# Building a binder for an acidic helical face, one change at a time

The target is a plasmid stabilization protein from Verrucomicrobiota, and the chain used here may be just one domain of it. Proteins with this name often act as the toxin half of a toxin-antitoxin pair.

Every structure and every binding effect described here is computed; none has been measured.

Target sequence: MKSQPVEYLERIEDDLLQAFDFYDSWLADGAEKFTEKFDDAIRWIEWNPELYPKKYRFYRRVILQRSYYAVYYVIEERVTTVVAVLDMRQEPKRIRQMLEARRKLLRAKRNQKWRR

The binder is a minibinder of 74 residues. Its starting version is the first parent, and each mutant is compared with the best design so far.

Starting binder sequence: ERRRSRSTAARLLVAFYRFFRAVDRGEIDFDTDEDDDAAAARLAALAAGLTGTPDPELVYRVAKYVVRRWRRRR

The site lies mostly on target helices. One stretch, I12 to D24, offers greasy side chains (L16, L17, F20) flanked by acids (E13, D14, D21, D24). A second, G30 to D39, adds A31, T35 and F38, with E32 and D39 as further acids. Y8, on a strand, sits at the edge.

The starting binder covers this surface with two helices. In helix 1, L13 and V14 pack against the greasy patch, Y17 joins them and hydrogen-bonds to target D21, and R11, R18 and R21 pair with target acids. In helix 3, R61, Y65 and R69 reach E13, D14, L17 and D21.

## A10G and L13R

Both changes fall in helix 1: A10 becomes glycine and L13 becomes arginine. Computed binding goes down, and the parent stays. In the parent, A10 packs on target F38, while L13 nestles among target E13, L16, L17 and F20. The mutant has no reliably modelled pose, so its new contacts can't be read. A likely reason is that R13 puts a charge where a greasy side chain had been buried, though A10G may contribute.

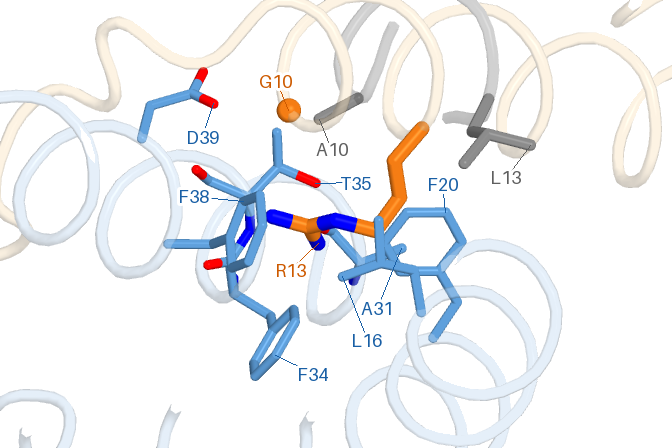
A10G and L13R, with old side chains in gray, new ones in orange and target residues in blue, including L16, F20 and F38. Each close-up shows one of several predicted models, with close polar atoms joined by dashes; a bond that most other predictions lack is treated as absent in the text.

## R11M and L13K

Position 13 changes again, now to lysine, together with R11M one turn earlier in the helix. The mutant is predicted to bind more weakly than the parent, which is kept. R11 packs on target T35 and forms a salt bridge with target D39; uncharged methionine can't make that bridge. K13, like R13 before it, brings charge to the greasy patch. Either loss could plausibly matter, and the pair can't be separated. Again the modelled pose is too uncertain to show new contacts.

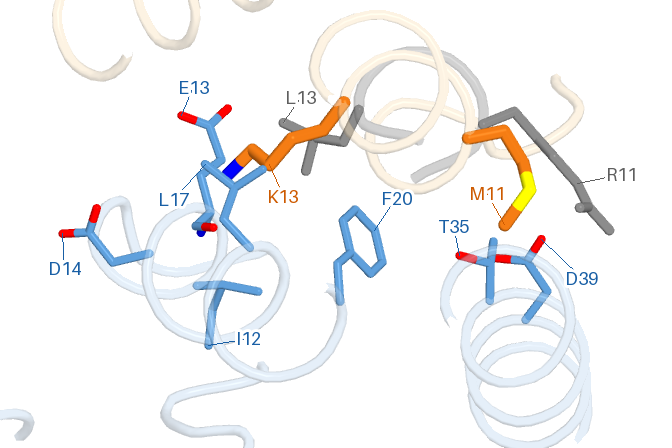
R11M and L13K near target L17, F20, T35 and D39.

## Y17L and R18V

Next, two neighbors in helix 1 become aliphatic: Y17 turns into leucine and R18 into valine. Computed binding drops, so the parent remains. Y17 packs on target L17, F20, D21, D24 and A31 and hydrogen-bonds to D21, while R18 pairs with the acids D24 and E32. Neither replacement can hydrogen-bond or carry charge through its side chain, which probably costs something beside so many acids. With no dependable pose, the share of each change stays open.

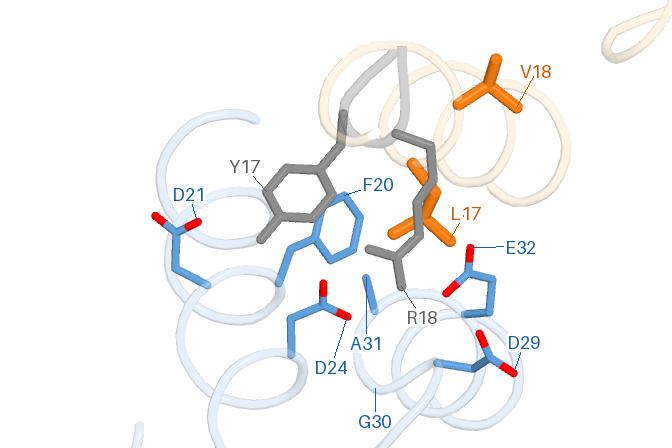
Y17L and R18V beside target F20, D21, D24 and E32.

## V14L

This is a single change in helix 1, valine to the slightly larger leucine at position 14. The mutant is predicted to bind more tightly and becomes the new parent. V14 already packs on target F20, A31 and E32; L14 keeps all three and adds T35. The extra bulk seems to fill the space better. That appears to outweigh a loss elsewhere, as binder R61 no longer bridges to target E13.

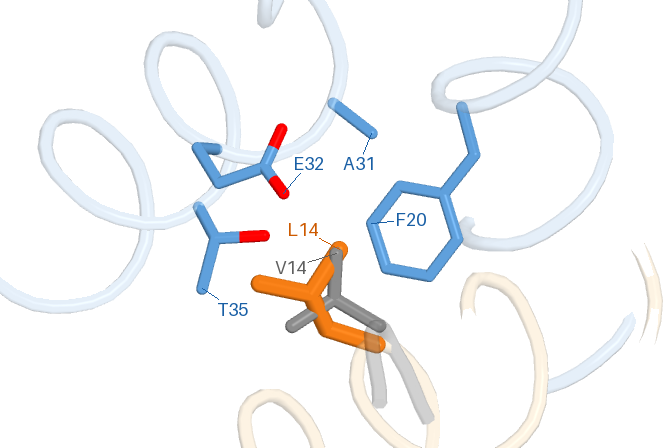
V14L against target F20, A31, E32 and T35.

## L13V and R69Y

One change is in each helix: L13 shrinks to valine in helix 1, and R69 becomes tyrosine in helix 3. Computed binding goes up, and both changes are carried forward. V13 holds the same four target contacts as leucine did: E13, L16, L17 and F20. Y69 gives up a salt bridge with target D21 but hydrogen-bonds to it and packs on both D21 and L17. Nearby, R61 regains its bridge to E13 and V66 now packs on L17. Tyrosine may suit this mixed greasy and acidic spot, but the two changes arrive together and neither can claim the gain.

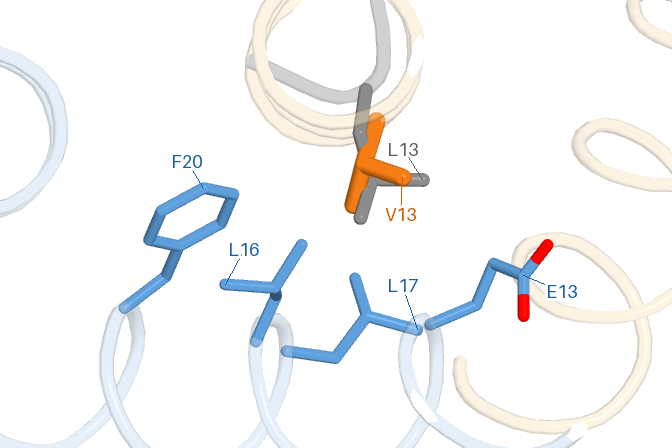
L13V packed among target E13, L16, L17 and F20.

## V13R and L14Q

Two adjacent greasy residues in helix 1 turn polar, V13 to arginine and L14 to glutamine. The predicted loss of binding is large, and the parent stands. V13 sits on target L16, L17 and F20, with E13 alongside; L14 covers F20, A31, E32 and T35. Swapping both for polar groups probably strips out much of the greasy contact. No trustworthy pose emerges for the mutant, so the damage can't be divided between them.

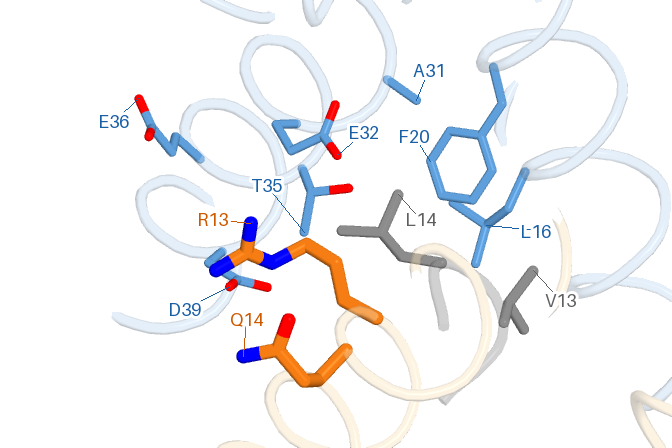
V13R and L14Q near target L16, F20, A31 and T35.

## S7P and V62E

Here S7, in the loop before helix 1, becomes proline, and V62 in helix 3 becomes glutamate. The mutant is predicted to bind more weakly, so the parent is unchanged. S7 loses its hydrogen bond to target Y8, and P7 finds no lasting contact. E62 still packs on target E13, but now sets one negative charge near another, a likely penalty. Y17 gains a hydrogen bond to target D24, evidently not enough to compensate. The pair leaves the blame shared.

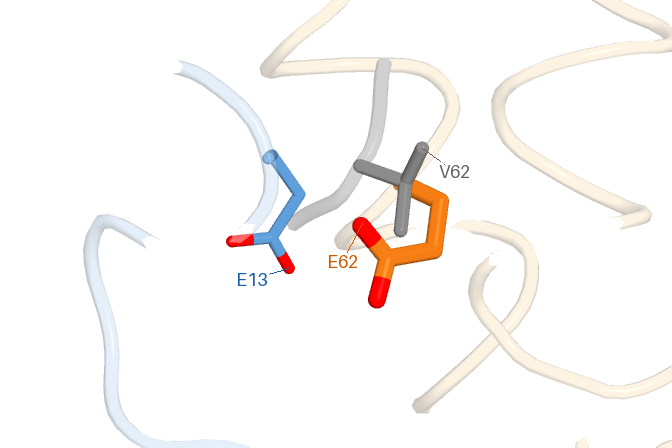
V62E facing target E13.

## R11E

Position 11 in helix 1 swaps its positive charge for a negative one. Computed binding falls, and the parent is retained. R11 forms a salt bridge with target D39; E11 sits near that same acid with a matching charge. Attraction giving way to repulsion is the simplest reading, and as a single change it carries the whole effect.

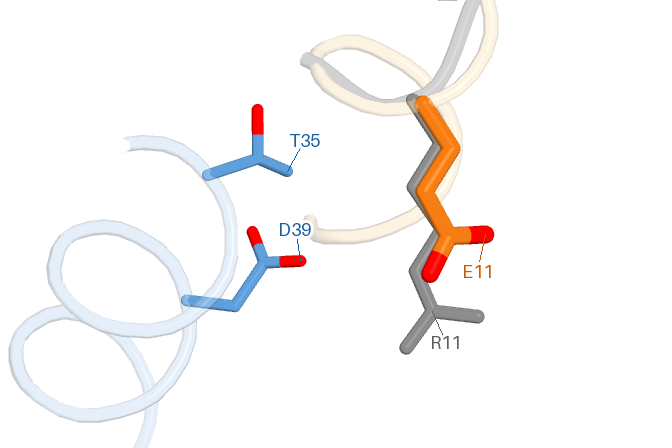
R11E near target T35 and D39.

## S7Q

The loop residue S7 is changed again, this time to glutamine and on its own. Predicted binding is essentially level with the parent, which is kept. The hydrogen bond from S7 to target Y8 disappears, and Q7 settles on nothing in particular. That bond therefore seems to be worth little, although this doesn't clear proline, which could disturb the loop in its own way.

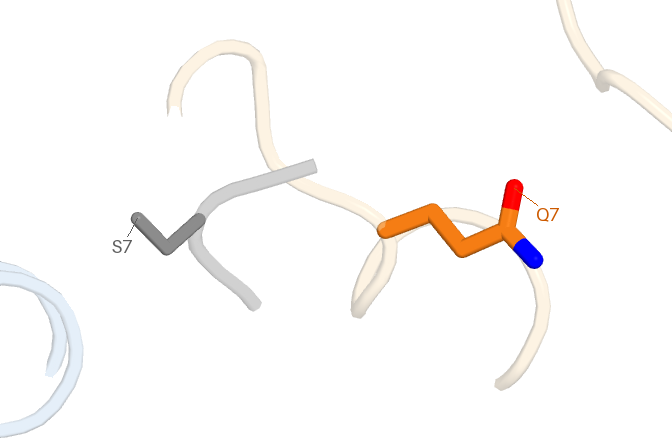
S7Q in the loop, where no target residue is close enough to be drawn.

## R11H

Histidine now replaces R11 in helix 1. Computed binding barely moves, and the parent stays in place. The salt bridge with target D39 gives way to a hydrogen bond with the same residue, and H11 also packs on target T35. Keeping a polar partner for D39 may be what preserves binding here. Elsewhere, binder A9 loses its packing on target Y8.

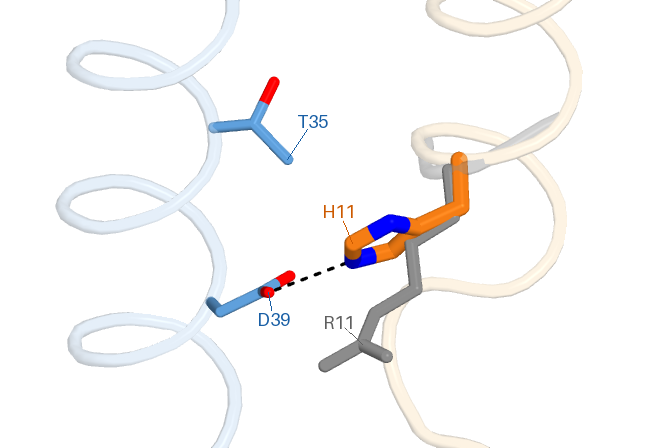
R11H beside target T35 and D39.

## V66M

In helix 3, V66 becomes the longer, more flexible methionine. The mutant is predicted to bind far more weakly, and the parent remains. M66 still packs on target L17, just as V66 does, so the local contact alone explains nothing. What differs is the pose: the binder shifts, and both Y17 and Y69 lose their packing on target D21. The longer side chain probably doesn't fit without pushing the helix out of place.

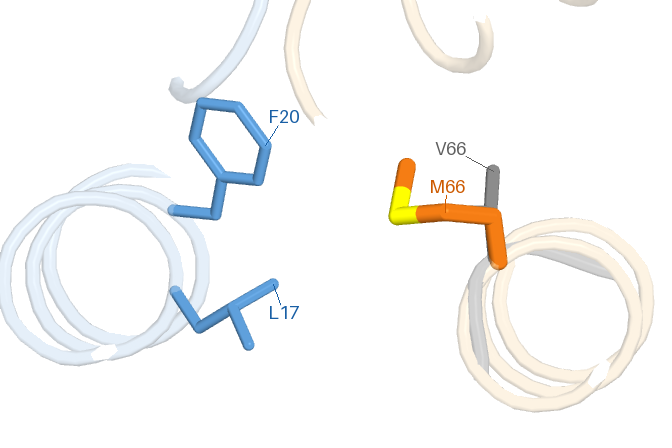
V66M near target L17 and F20.

## L14V

This change returns position 14 in helix 1 to the valine of the starting design, now with V13 and Y69 around it. Computed binding falls sharply, so leucine stays in the parent. L14 packs on target F20, A31, E32 and T35, and the mutant yields no pose firm enough to compare. Valine's smaller side chain likely leaves this pocket underfilled, in keeping with the earlier gain from V14L.

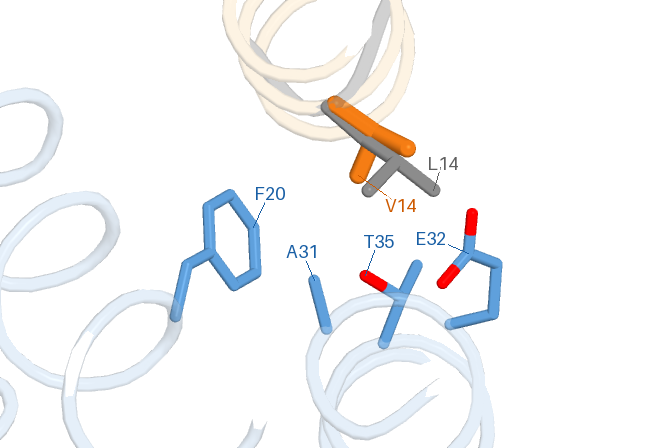
L14V at target F20, A31, E32 and T35.

## Y65A

A large aromatic in helix 3 is cut down to alanine. The mutant is predicted to bind more tightly and becomes the new parent. On paper it loses contact: Y65 packs on target R11, E13 and D14, while A65 keeps only E13. Y17 does gain a hydrogen bond to the backbone of target F20. The contacts don't fully account for the improvement; perhaps the bulky ring was simply a poor fit.

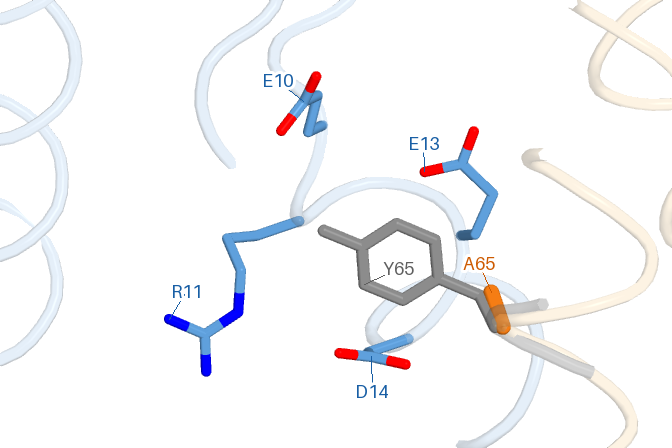
Y65A near target R11, E13 and D14.

## A65V, V66M, Y69F and R73H

Four changes land together in helix 3: A65 to valine, V66 to methionine, Y69 to phenylalanine and R73 to histidine. Predicted binding is much weaker, and the parent holds. V65 and M66 keep their packing on target E13 and L17. F69 has no hydroxyl, so it loses the hydrogen bond to target D21, along with its packing on D21 and Q18. H73 drops a marginal contact with D21. V66M alone was also strongly unfavorable, making it a reasonable suspect, but this set can't confirm it.

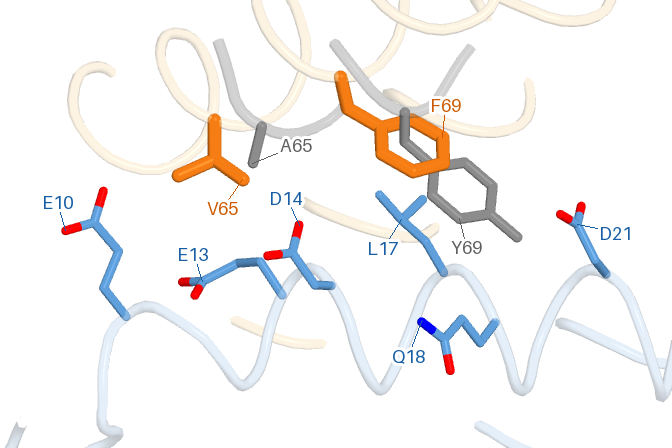
A65V and Y69F by target E13, L17, Q18 and D21.

## A9L, R21K, D36P and L58R

These four are spread out: A9L and R21K in helix 1, D36P in helix 2 and L58R in helix 3. Computed binding goes up, and all four enter the parent. A9 only grazes target Y8, whereas L9 packs on Y8, I12, E13 and L16. K21 keeps its positive charge but trades a salt bridge with target D24 for a marginal contact. Positions 36 and 58 don't touch the target before or after. The added greasy surface of L9 is the likeliest source of the gain, though nothing isolates it.

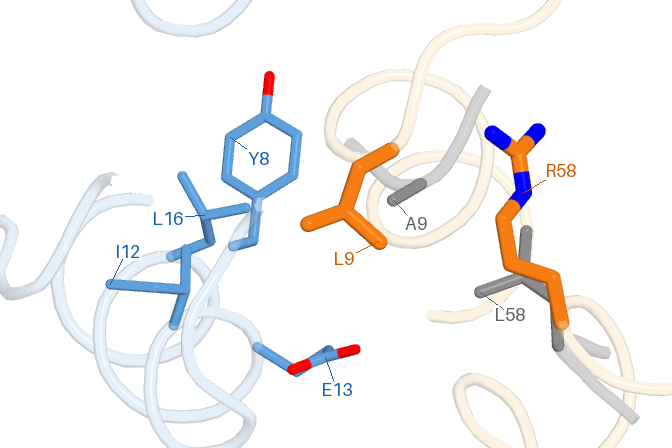
A9L packed on target Y8, I12, E13 and L16, with L58R also changed.

## Y17F and K21E

Two helix 1 residues change, Y17 to phenylalanine and K21 to glutamate. Predicted binding stays about where it was, and the parent is kept. F17 loses the hydrogen bond to target D21 and the packing on A31, but still covers L17, F20 and D21. E21 sits near target D24 with a like charge. Retaining the aromatic ring may soften the loss of the hydroxyl, though the contacts alone would suggest a decline.

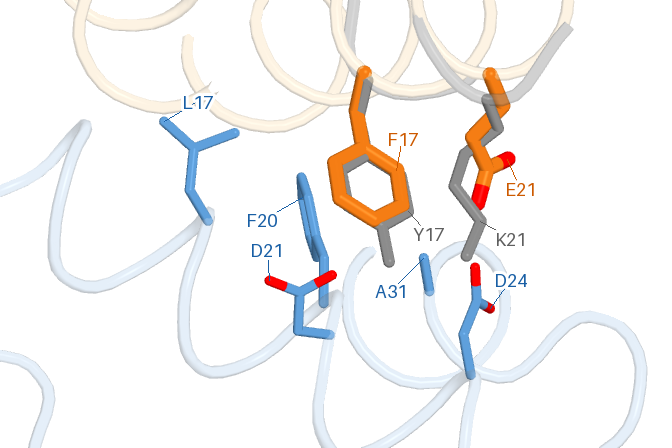
Y17F and K21E near target L17, F20, D21 and D24.

## R11L, L14V, Y17A and Y69R

Three of these changes are in helix 1, R11L, L14V and Y17A; the fourth, Y69R, is in helix 3. The mutant is predicted to bind far more weakly, leaving the parent in place. L11 and A17 make no lasting contact, so the bridge to target D39 and all of Y17's contacts vanish. V14 loses A31. R69 holds its packing and bridges to target D21, and R61 picks up target E10, but V13 and A65 both let go of E13. Lost side-chain bulk is a plausible common thread, with no single culprit shown.

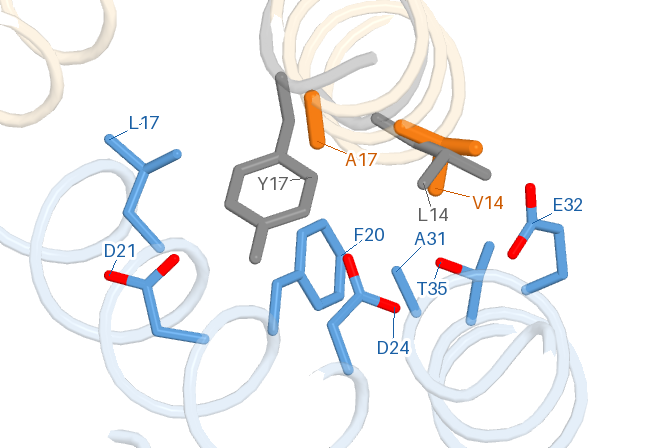
L14V and Y17A at target L17, F20, A31 and T35.

## R11F, L14K, R61K and Y69E

The last set pairs R11F and L14K in helix 1 with R61K and Y69E in helix 3. Computed binding goes down, and the parent is not replaced. F11 just brushes target T35 and loses the bridge to D39. K14 keeps F20, A31 and E32 but not T35. K61 no longer reaches target E13, and E69 retains only L17, giving up its hydrogen bond to D21. Placing a negative charge at 69, close to an acid, is one likely cost among several.

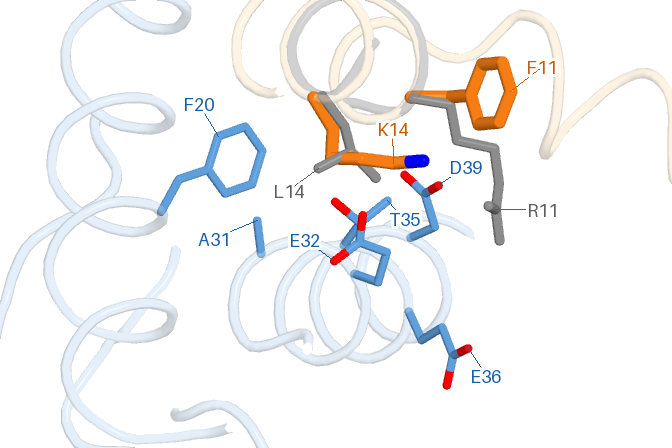
R11F and L14K near target F20, E32, T35 and D39.

## The best design

The best design is the parent that emerged from A9L, R21K, D36P and L58R, which also carries L13V, V14L, Y65A and R69Y. It is predicted to bind far more tightly than the starting version.

Final binder sequence: ERRRSRSTLARLVLAFYRFFKAVDRGEIDFDTDEDPDAAAARLAALAAGLTGTPDPERVYRVAKAVVRYWRRRR

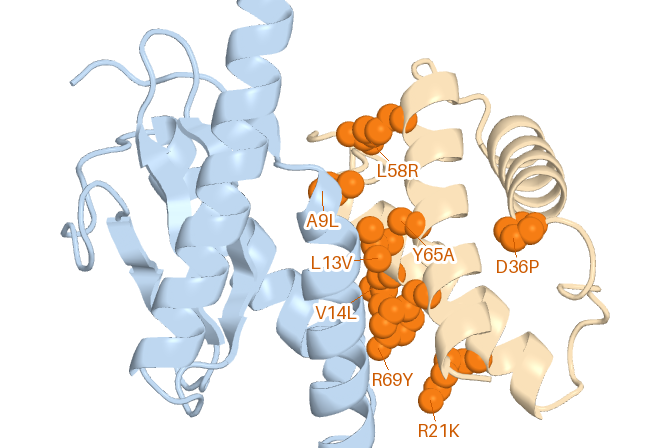
The whole final complex, with the target in pale blue, the binder in pale orange and the side chains that differ from the start as orange spheres.

## What this target wants from a binder

The predictions favor a greasy ridge along helix 1. Position 14 has the clearest evidence: leucine beats valine in both directions. Position 13 accepts leucine or valine, while arginine and lysine appear only in weaker mutants, always alongside another change. Leucine at 9 looks helpful, but it arrived in a group.

Around that ridge, polar groups should answer the target's acids. Position 11 favors arginine, with histidine about as good, and glutamate is unfavorable on its own. R18 and R61 pair with acids in the final model; their replacements were tested only in weaker combinations. Position 21 looks more forgiving.

Aromatic residues suit positions 17 and 69, where they can meet both greasy and acidic neighbors. Phenylalanine at 17 held level alongside K21E, while leucine and alanine there came in losing groups. Tyrosine at 69 arrived in a winning pair, and its replacements were all in losing sets.

Helix 3 needs restraint in size. Alanine is favored over tyrosine at 65, and valine clearly over methionine at 66. The loop hydrogen bond from S7 appears dispensable.

What to avoid, then, is charge on the greasy patch, negative charge facing the target's acids, and extra length where the helices sit close. Contact counts alone can mislead: Y65A lost contacts and improved, while V66M kept its own and failed to keep the pose.